Scientist: The binder covers a mostly helical surface of the ATP-dependent Clp protease proteolytic subunit from Bacillota, where charged and polar residues flank a hydrophobic patch.

The target sequence is: MRKFWSFSDEGNIRTLRIEGQIADETWFGDEVTPQLFKNDLNAGKGDITLWINSPGGDVFAAAQIYNMLMDYKENVHVIIDGLAASAASVIAMAGTTVSMSPVAMMMIHNPWTIAQGEAKDMEKIIEMLGEIKESIVNAYELRTGLSRAKISHLMDSESWFNARKAVELGFADKILSVKMNLKKN

The starting minibinder is: SRRRELLARSQKLFVKIMRLQGQLLIKRLAKSSDPEEKAKLAKAIEKLQKMYDDMSASFERQFKRIDEEEQ

Co-folded model of the target and the binder:
């Protein structure tokens, strides 16, 4: 399974990349993977530039990454270079600043799962999805200042935002200029 | 403050989510008769506990940081 993140500490430039599917078997594949991410995050000093191009993936992995970034003592400058969808858009909310390339997109929607079990198990899973949604709403609310009702409605609708709309709603701070030096993998 | 209030809400939601997920995993482990499935579920429970411990410690640090910044 391919790793969806990478760190680079060249000189005084700290770059973190999250690209492709946030897969639970990549993140939870062994006992040390979240610790390896944390160790890399804490191995250097200074602001981080976080590049995101991801359709989303595992909500628990995204929650851990979001929390580690919120816990980071220096600035995290998020750049959405293509797509920040679903769980990846939640990670983007951890940025001290959030910038989008002019053609980048963001998408938010409700958490979902596939489950099996007795009726009581289904009731617990429905309750858990509700709690997960409320936690995601907190992250979006902190960034945007939109009402919880507005955010919930946008998630129910599976909303797609271009860069201008994302800035208008408060999910992003600015759009990168045409002359900005965007560094791609 | 609003930052502190939202963090406290997030912490409470996290605890509820971990409890619900843990209950579901423990039930599946107890009902399984397949040794390979049982081993995978036991490992998943262990990883969930590690996640809980790590995230709980992180919440405590974030509260402390907010309190220090707002002094």
């Amino acid at each position: 399974m391919r790793k969806f993140w990478s760190f680079s500490d060249e000189g005084n430039i700290r770059t973190l990349r999250i690209e492709g599917q946030i897969a639970d078997e990549t993140w939870f594949g062994d006992e040390v993977t979240p610790q390896l991410f944390k160790n890399d995050l804490n191995a250097g000093k200074g602001d981080i530039t976080l590049w995101i191009n991801s359709p989303g993936g595992d909500v628990f992995a995204a929650a851990q990454i979001y929390n580690m970034l919120m816990d980071y003592k220096e600035n995290v400058h998020v750049i959405i270079d293509g797509l920040a969808a679903s769980a990846a858009s939640v990670i983007a909310m951890a940025g001290t600043t959030v910038s989008m390339s002019p053609v980048a997109m963001m998408m938010i929607h409700n958490p979902w799962t596939i489950a099996q079990g007795e009726a009581k198990d289904m009731e617990k899973i429905i309750e858990m999805l509700g709690e997960i949604k409320e936690s995601i709403v907190n992250a979006y609310e902190l960034r945007t200042g939109l009402s919880r009702a507005k955010i919930s409605h946008l998630m129910d609708s599976e909303s797609w935002f271009n860069a201008r709309k994302a800035v208008e709603l408060g999910f992003a701070d600015k759009i990168l200029s045409v002359k900005m030096n965007l560094k791609k993998n | 403050s609003r930052r502190r209030e939202l963090l406290a809400r997030s912490q409470k939601l996290f605890v509820k989510i971990m409890r619900l997920q843990g209950q579901l995993l423990i039930k599946r482990l107890a009902k399984s008769s397949d040794p390979e499935e049982k081993a995978k579920l036991a490992k998943a429970i262990e990883k969930l506990q590690k996640m809980y411990d790590d995230m709980s410690a992180s919440f405590e640090r974030q509260f402390k940081r907010i309190d220090e910044e707002e002094q």

Colleague: Binder helix 1 runs along target residues Glu118 to Leu142, helix 2 covers target Gln64 to Asp71, and both touch target Phe60. Every structure and binding verdict here is computed, not measured. Each design mutates the parent, the best binder so far.

Scientist: What happens with Lys47 to Glu, Phe59 to Gln and Arg65 to Glu?

Colleague: The calculation strongly disfavors that design and cannot place it reliably. In the parent, Lys47 hydrogen-bonds to the target backbone at Phe28, and Arg65 at Met70, Asp71 and Tyr72. Glutamate cannot donate such bonds, which may explain the drop. Phe59 only grazes target Asn67.

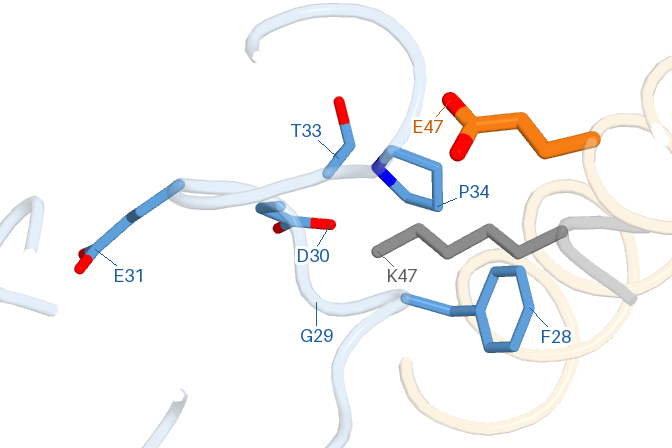
Lys47 to Glu near target Phe28 and Glu31, with the old side chain gray, the new one orange and target residues blue. The close-ups each come from a single predicted structure, whose polar contacts are dashed; the text counts only contacts that most of the models share.

Scientist: And Arg2 to Tyr, Phe59 to Ile and Gln62 to Ala?

Colleague: It scores far below the parent, with no dependable pose. Losing Arg2's salt bridge to target Glu141 and Gln62's hydrogen bond to target Asn67 plausibly loosens both helices.

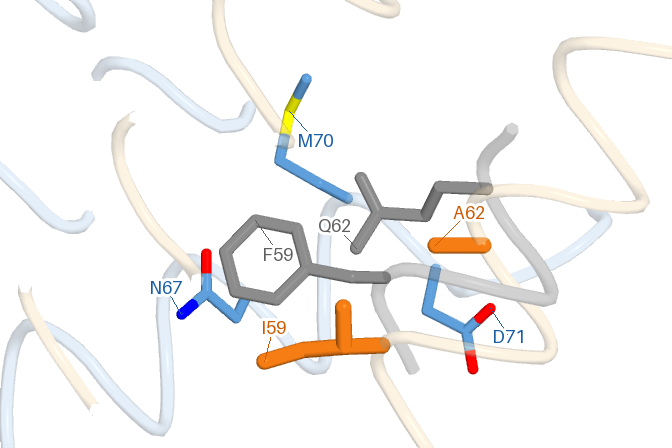
Gln62 to Ala and Phe59 to Ile near target Asn67, Met70 and Asp71.

Scientist: What about Glu46 to Ala, Met51 to Ile and Ser58 to Ile?

Colleague: By the model, it is much less likely to bind. Alanine removes a possible repulsion from target Glu31, but Ser58's hydrogen bonds to target Asn67 and Asp71 go too, and the side chain against target Phe60 changes shape. With placement uncertain, the cause stays open.

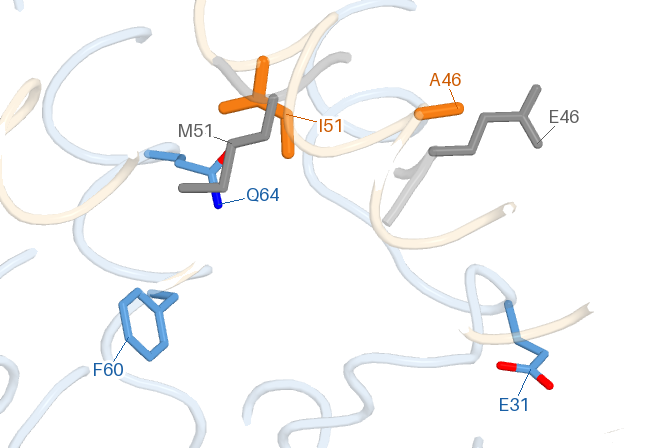
Met51 to Ile and Glu46 to Ala near target Glu31, Phe60 and Gln64.

Scientist: How do Ser10 to Gln, Leu13 to Tyr and Met55 to Gln fare?

Colleague: This design is favored and becomes the parent. Gln10 keeps serine's hydrogen bond to target Asn138 and also bonds to the side chain and backbone of target Ser135. Tyr13 trades contact with target Glu131 for Asn138 and hydrogen-bonds to target Arg148, while Gln55 packs much as methionine does. Longer polar reach seems to suit this stretch, though no mutation is isolated.

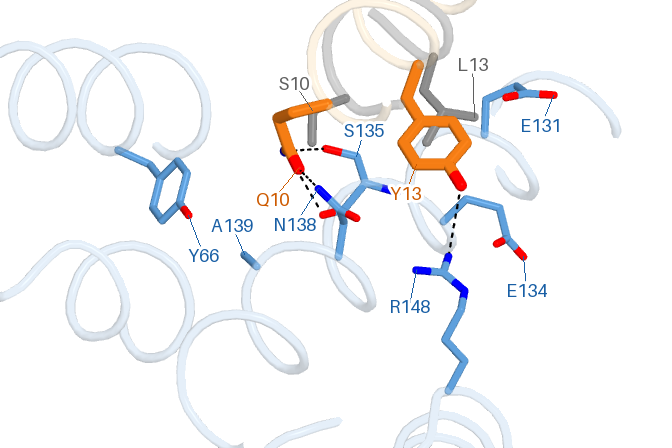
Leu13 to Tyr and Ser10 to Gln near target Ser135, Asn138 and Arg148.

Scientist: Then Arg9 to Asn, Gln10 to Leu and Arg65 to Lys?

Colleague: Predicted binding is far worse, and the pose is unresolved. Leucine cannot form Gln10's hydrogen bonds, and asparagine lacks the charge for Arg9's salt bridge to target Glu141. Either could matter, as could shortening Arg65.

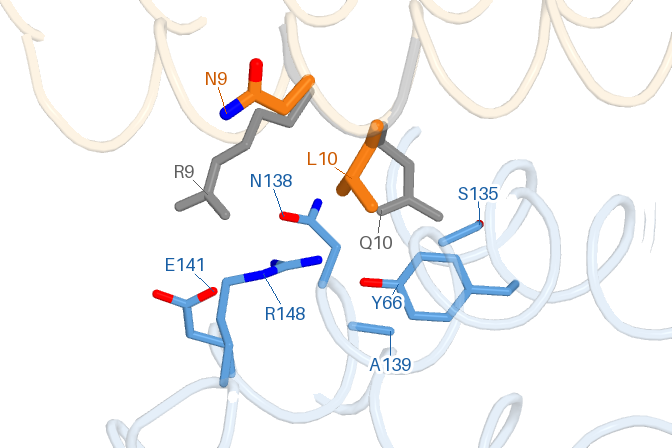
Gln10 to Leu and Arg9 to Asn, laid onto the parent's pose, near target Ser135, Asn138 and Glu141.

Scientist: What of Leu6 to Phe, Lys27 to Ser and Lys47 to Arg?

Colleague: They are heavily disfavored, leaving no trustworthy complex. Serine gives up Lys27's salt bridges to target Glu118 and Asp121, a likely cost. Whether the larger Phe6 and Arg47 fit is unclear.

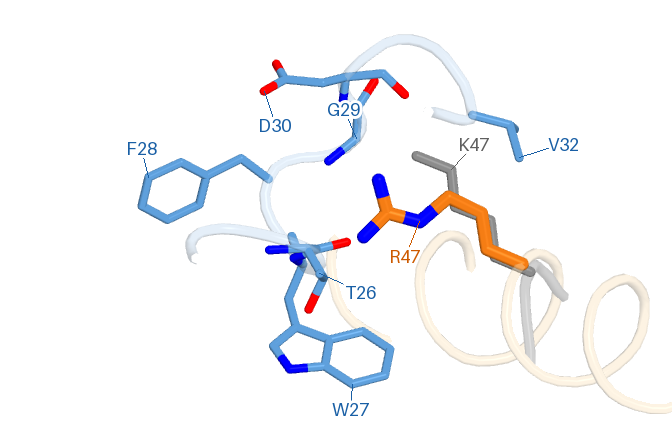
Lys47 to Arg, laid onto the parent's pose, near target Gly29 and Asp30.

Scientist: And Gln10 to Leu, Leu24 to Phe and Phe59 to Ser?

Colleague: That scores far below the parent, without a settled position. Gln10's hydrogen bonding is again removed, and phenylalanine may be too bulky where Leu24 meets target Lys124.

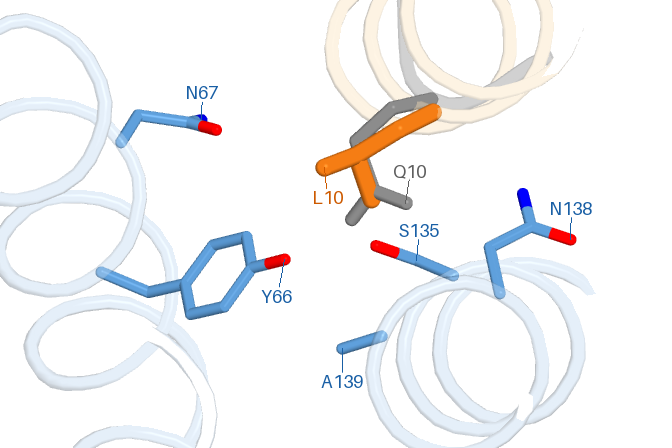
Gln10 to Leu near target Ser135 and Asn138.

Scientist: What follows from Gln10 to Asp, Lys31 to Ala and Ala44 to Leu?

Colleague: The model finds binding much less likely and offers no firm arrangement. Aspartate is shorter than glutamine and lacks its donor, so it probably cannot bond to target Ser135 in the same way. Alanine also forfeits Lys31's salt bridge to target Glu118.

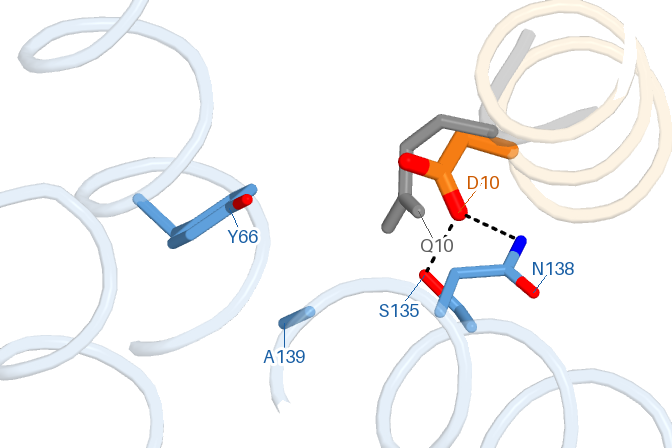
Gln10 to Asp near target Ser135 and Asn138.

Scientist: How about Ile17 to Leu, Lys27 to Thr and Met51 to Gly?

Colleague: It is predicted to bind far worse. Leu17 stays on target Phe60, Met128 and Ile132 but leaves Glu131. Thr27 loses both salt bridges, Gly51 loses target Gln64, and binder Lys16 no longer pairs with target Glu131. These losses probably add up.

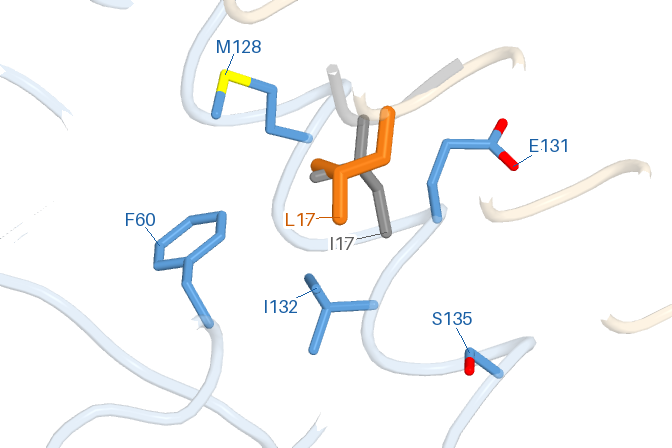
Ile17 to Leu near target Phe60, Met128 and Ile132.

Scientist: And Leu6 to Tyr, Gln21 to Lys and Lys31 to Arg?

Colleague: This design scores above the parent and replaces it. Tyr6 keeps leucine's packing against target Glu141 and Leu142, adding contact with target Asn138 and a hydrogen bond to Glu141. Lys21 gains a salt bridge to target Glu31, and Arg31 retains the one to target Glu118. Better pairing with the target's acids may explain the gain.

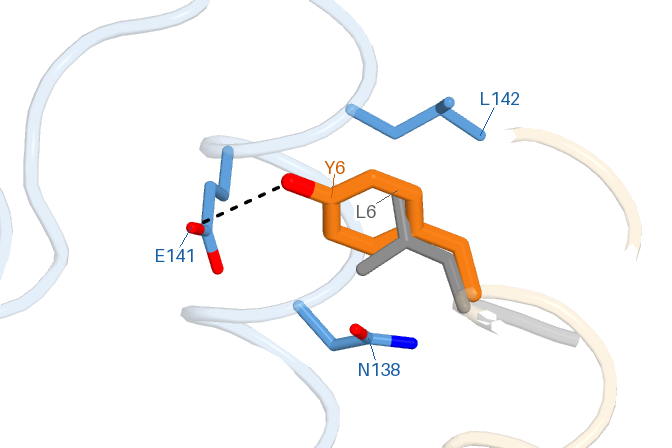
Leu6 to Tyr near target Asn138, Glu141 and Leu142.

Scientist: What about Lys50 to Tyr, Met51 to Ile and Ser58 to Ile?

Colleague: The calculation favors them, and all are carried forward. Tyr50 adds a hydrogen bond to target Gln35, Ile51 and binder Leu48 reach target Phe60, and Ile58 replaces hydrogen bonding with packing against target Asn67 and Asp71. Both isoleucines also appear in an earlier, strongly disfavored design, so their effect seems to depend on context.

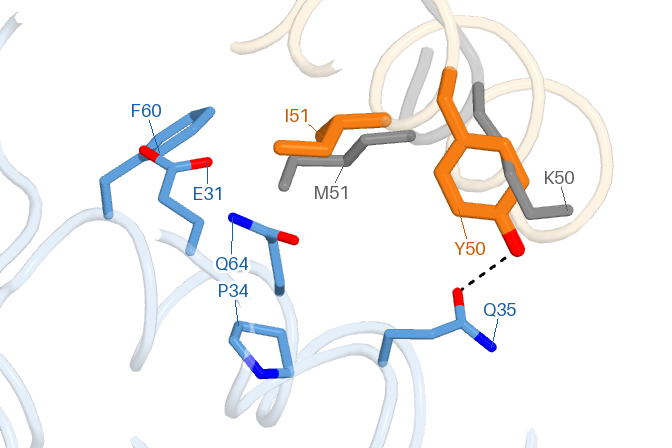
Met51 to Ile and Lys50 to Tyr near target Gln35, Phe60 and Gln64.

Scientist: Then Tyr13 to Thr, Leu20 to Lys and Arg65 to His?

Colleague: Binding is much less likely, by the model. Thr13 only skims the target helix that tyrosine lies against, His65 loses target Asp71, and binder Tyr6 loses its hydrogen bonds. Lys20's new salt bridge to target Glu127 apparently cannot compensate.

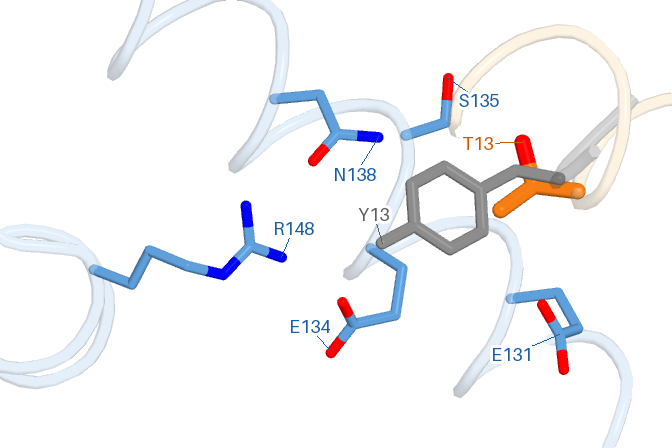
Tyr13 to Thr near target Glu134, Ser135 and Asn138.

Scientist: What do Tyr6 to Asn, Ile17 to Val and Leu20 to Phe do?

Colleague: Together they score far below the parent. Asn6 holds target Asn138 but loses Glu141 and Leu142, and Val17 loses target Glu131. Phe20 reaches target Ile125, perhaps crowding its neighbors, since binder Gln23 and Leu24 both lose contacts there.

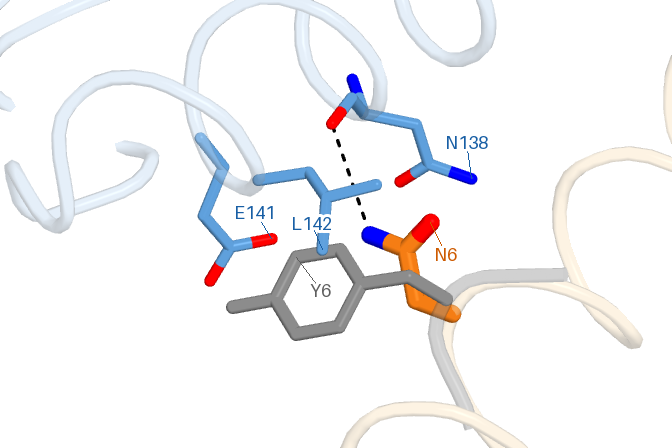
Tyr6 to Asn near target Asn138, Glu141 and Leu142.

Scientist: And Ala42 to Thr, Glu46 to Ala and Lys47 to Arg?

Colleague: That scores about level with the parent, which stays. Positions 42 and 46 make no steady contact before or after. Arg47 leaves target Glu31 for salt bridges with target Asp24 and Glu25, so extra charge pairs do not guarantee a predicted gain.

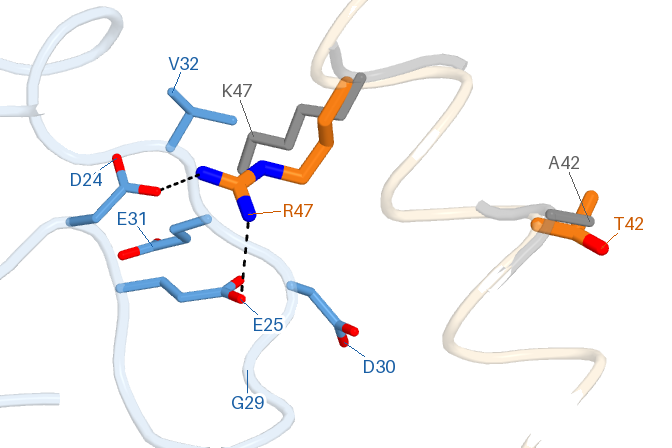
Lys47 to Arg and Ala42 to Thr, with target Asp24, Glu25 and Glu31.

Scientist: How do Gln10 to Met, Lys40 to Glu and Asp54 to Ser fare?

Colleague: They are strongly disfavored, and no reliable pose emerges. Methionine has glutamine's reach without its amide, and serine removes Asp54's salt bridge to target Lys38. Both are likelier causes than position 40, which has no steady target contact.

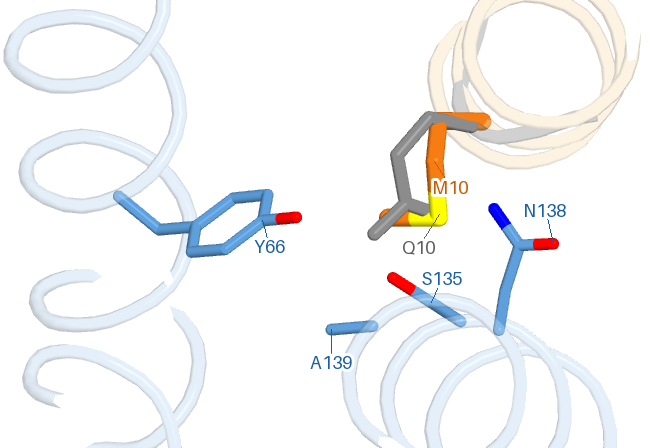
Gln10 to Met, laid onto the parent's pose, near target Ser135 and Asn138.

Scientist: What of Tyr13 to Phe, Lys16 to Leu and Ala44 to Glu?

Colleague: The design is predicted to bind worse. Phe13 and Leu16 keep the same target partners, and Glu44 has none. Binder Tyr6 loses packing against target Asn138, but the contacts do not clearly explain the result.

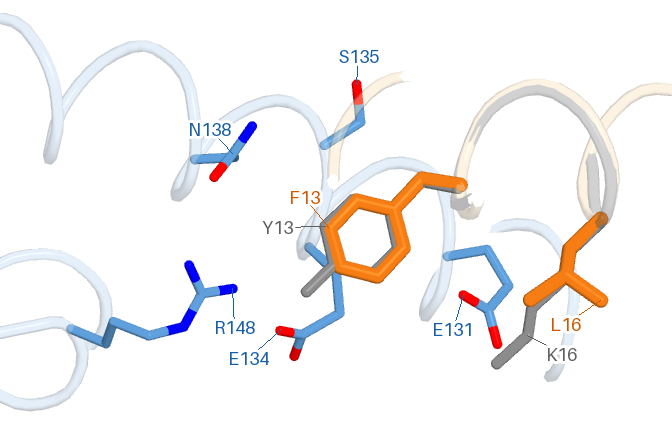
Tyr13 to Phe and Lys16 to Leu near target Glu131, Glu134 and Asn138.

Scientist: And Gln10 to Ser, Tyr50 to Pro and Ile58 to Ser?

Colleague: It scores far below the parent. Ser10 keeps target Asn138 but loses Ser135, while Pro50 loses target Gln35 and may distort helix 2. Ser58 regains hydrogen bonds to target Asn67 and Asp71, evidently not enough.

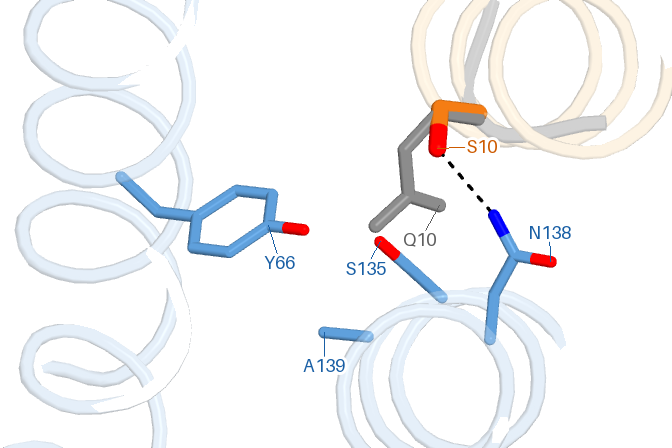
Gln10 to Ser near target Ser135 and Asn138.

Scientist: Which design is best overall?

Colleague: The one combining Tyr6, Gln10, Tyr13, Lys21, Arg31, Tyr50, Ile51, Gln55 and Ile58. It scores far above the start, with a confidently predicted interface.

Its sequence is: SRRREYLARQQKYFVKIMRLKGQLLIKRLARSSDPEEKAKLAKAIEKLQYIYDDQSAIFERQFKRIDEEEQ

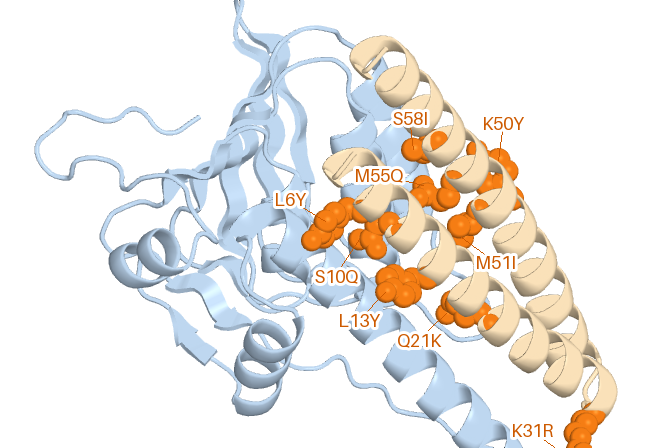
The final complex, with the target pale blue, the binder pale orange and side chains that differ from the start as orange spheres.

Scientist: So what does this target want from a binder?

Colleague: Because mutations come in groups, single preferences are inferences. On helix 1, the predictions favor tyrosines at 6 and 13 and glutamine at 10, packing and hydrogen-bonding along target Glu134 to Leu142. They favor hydrophobic side chains at 17, 20, 24 and 51, around target Phe60, Ile125, Met128 and Ile132. Positive charges at 9, 27, 31 and 65 match target Glu141, Asp121, Glu118 and Asp71. Helix 2 also contributes Tyr50, Ile58 and the polar contacts of Asp54 and Gln62. The predictions disfavor designs that replace Gln10, shrink the tyrosines, remove those charges, or put glycine or proline into helix 2.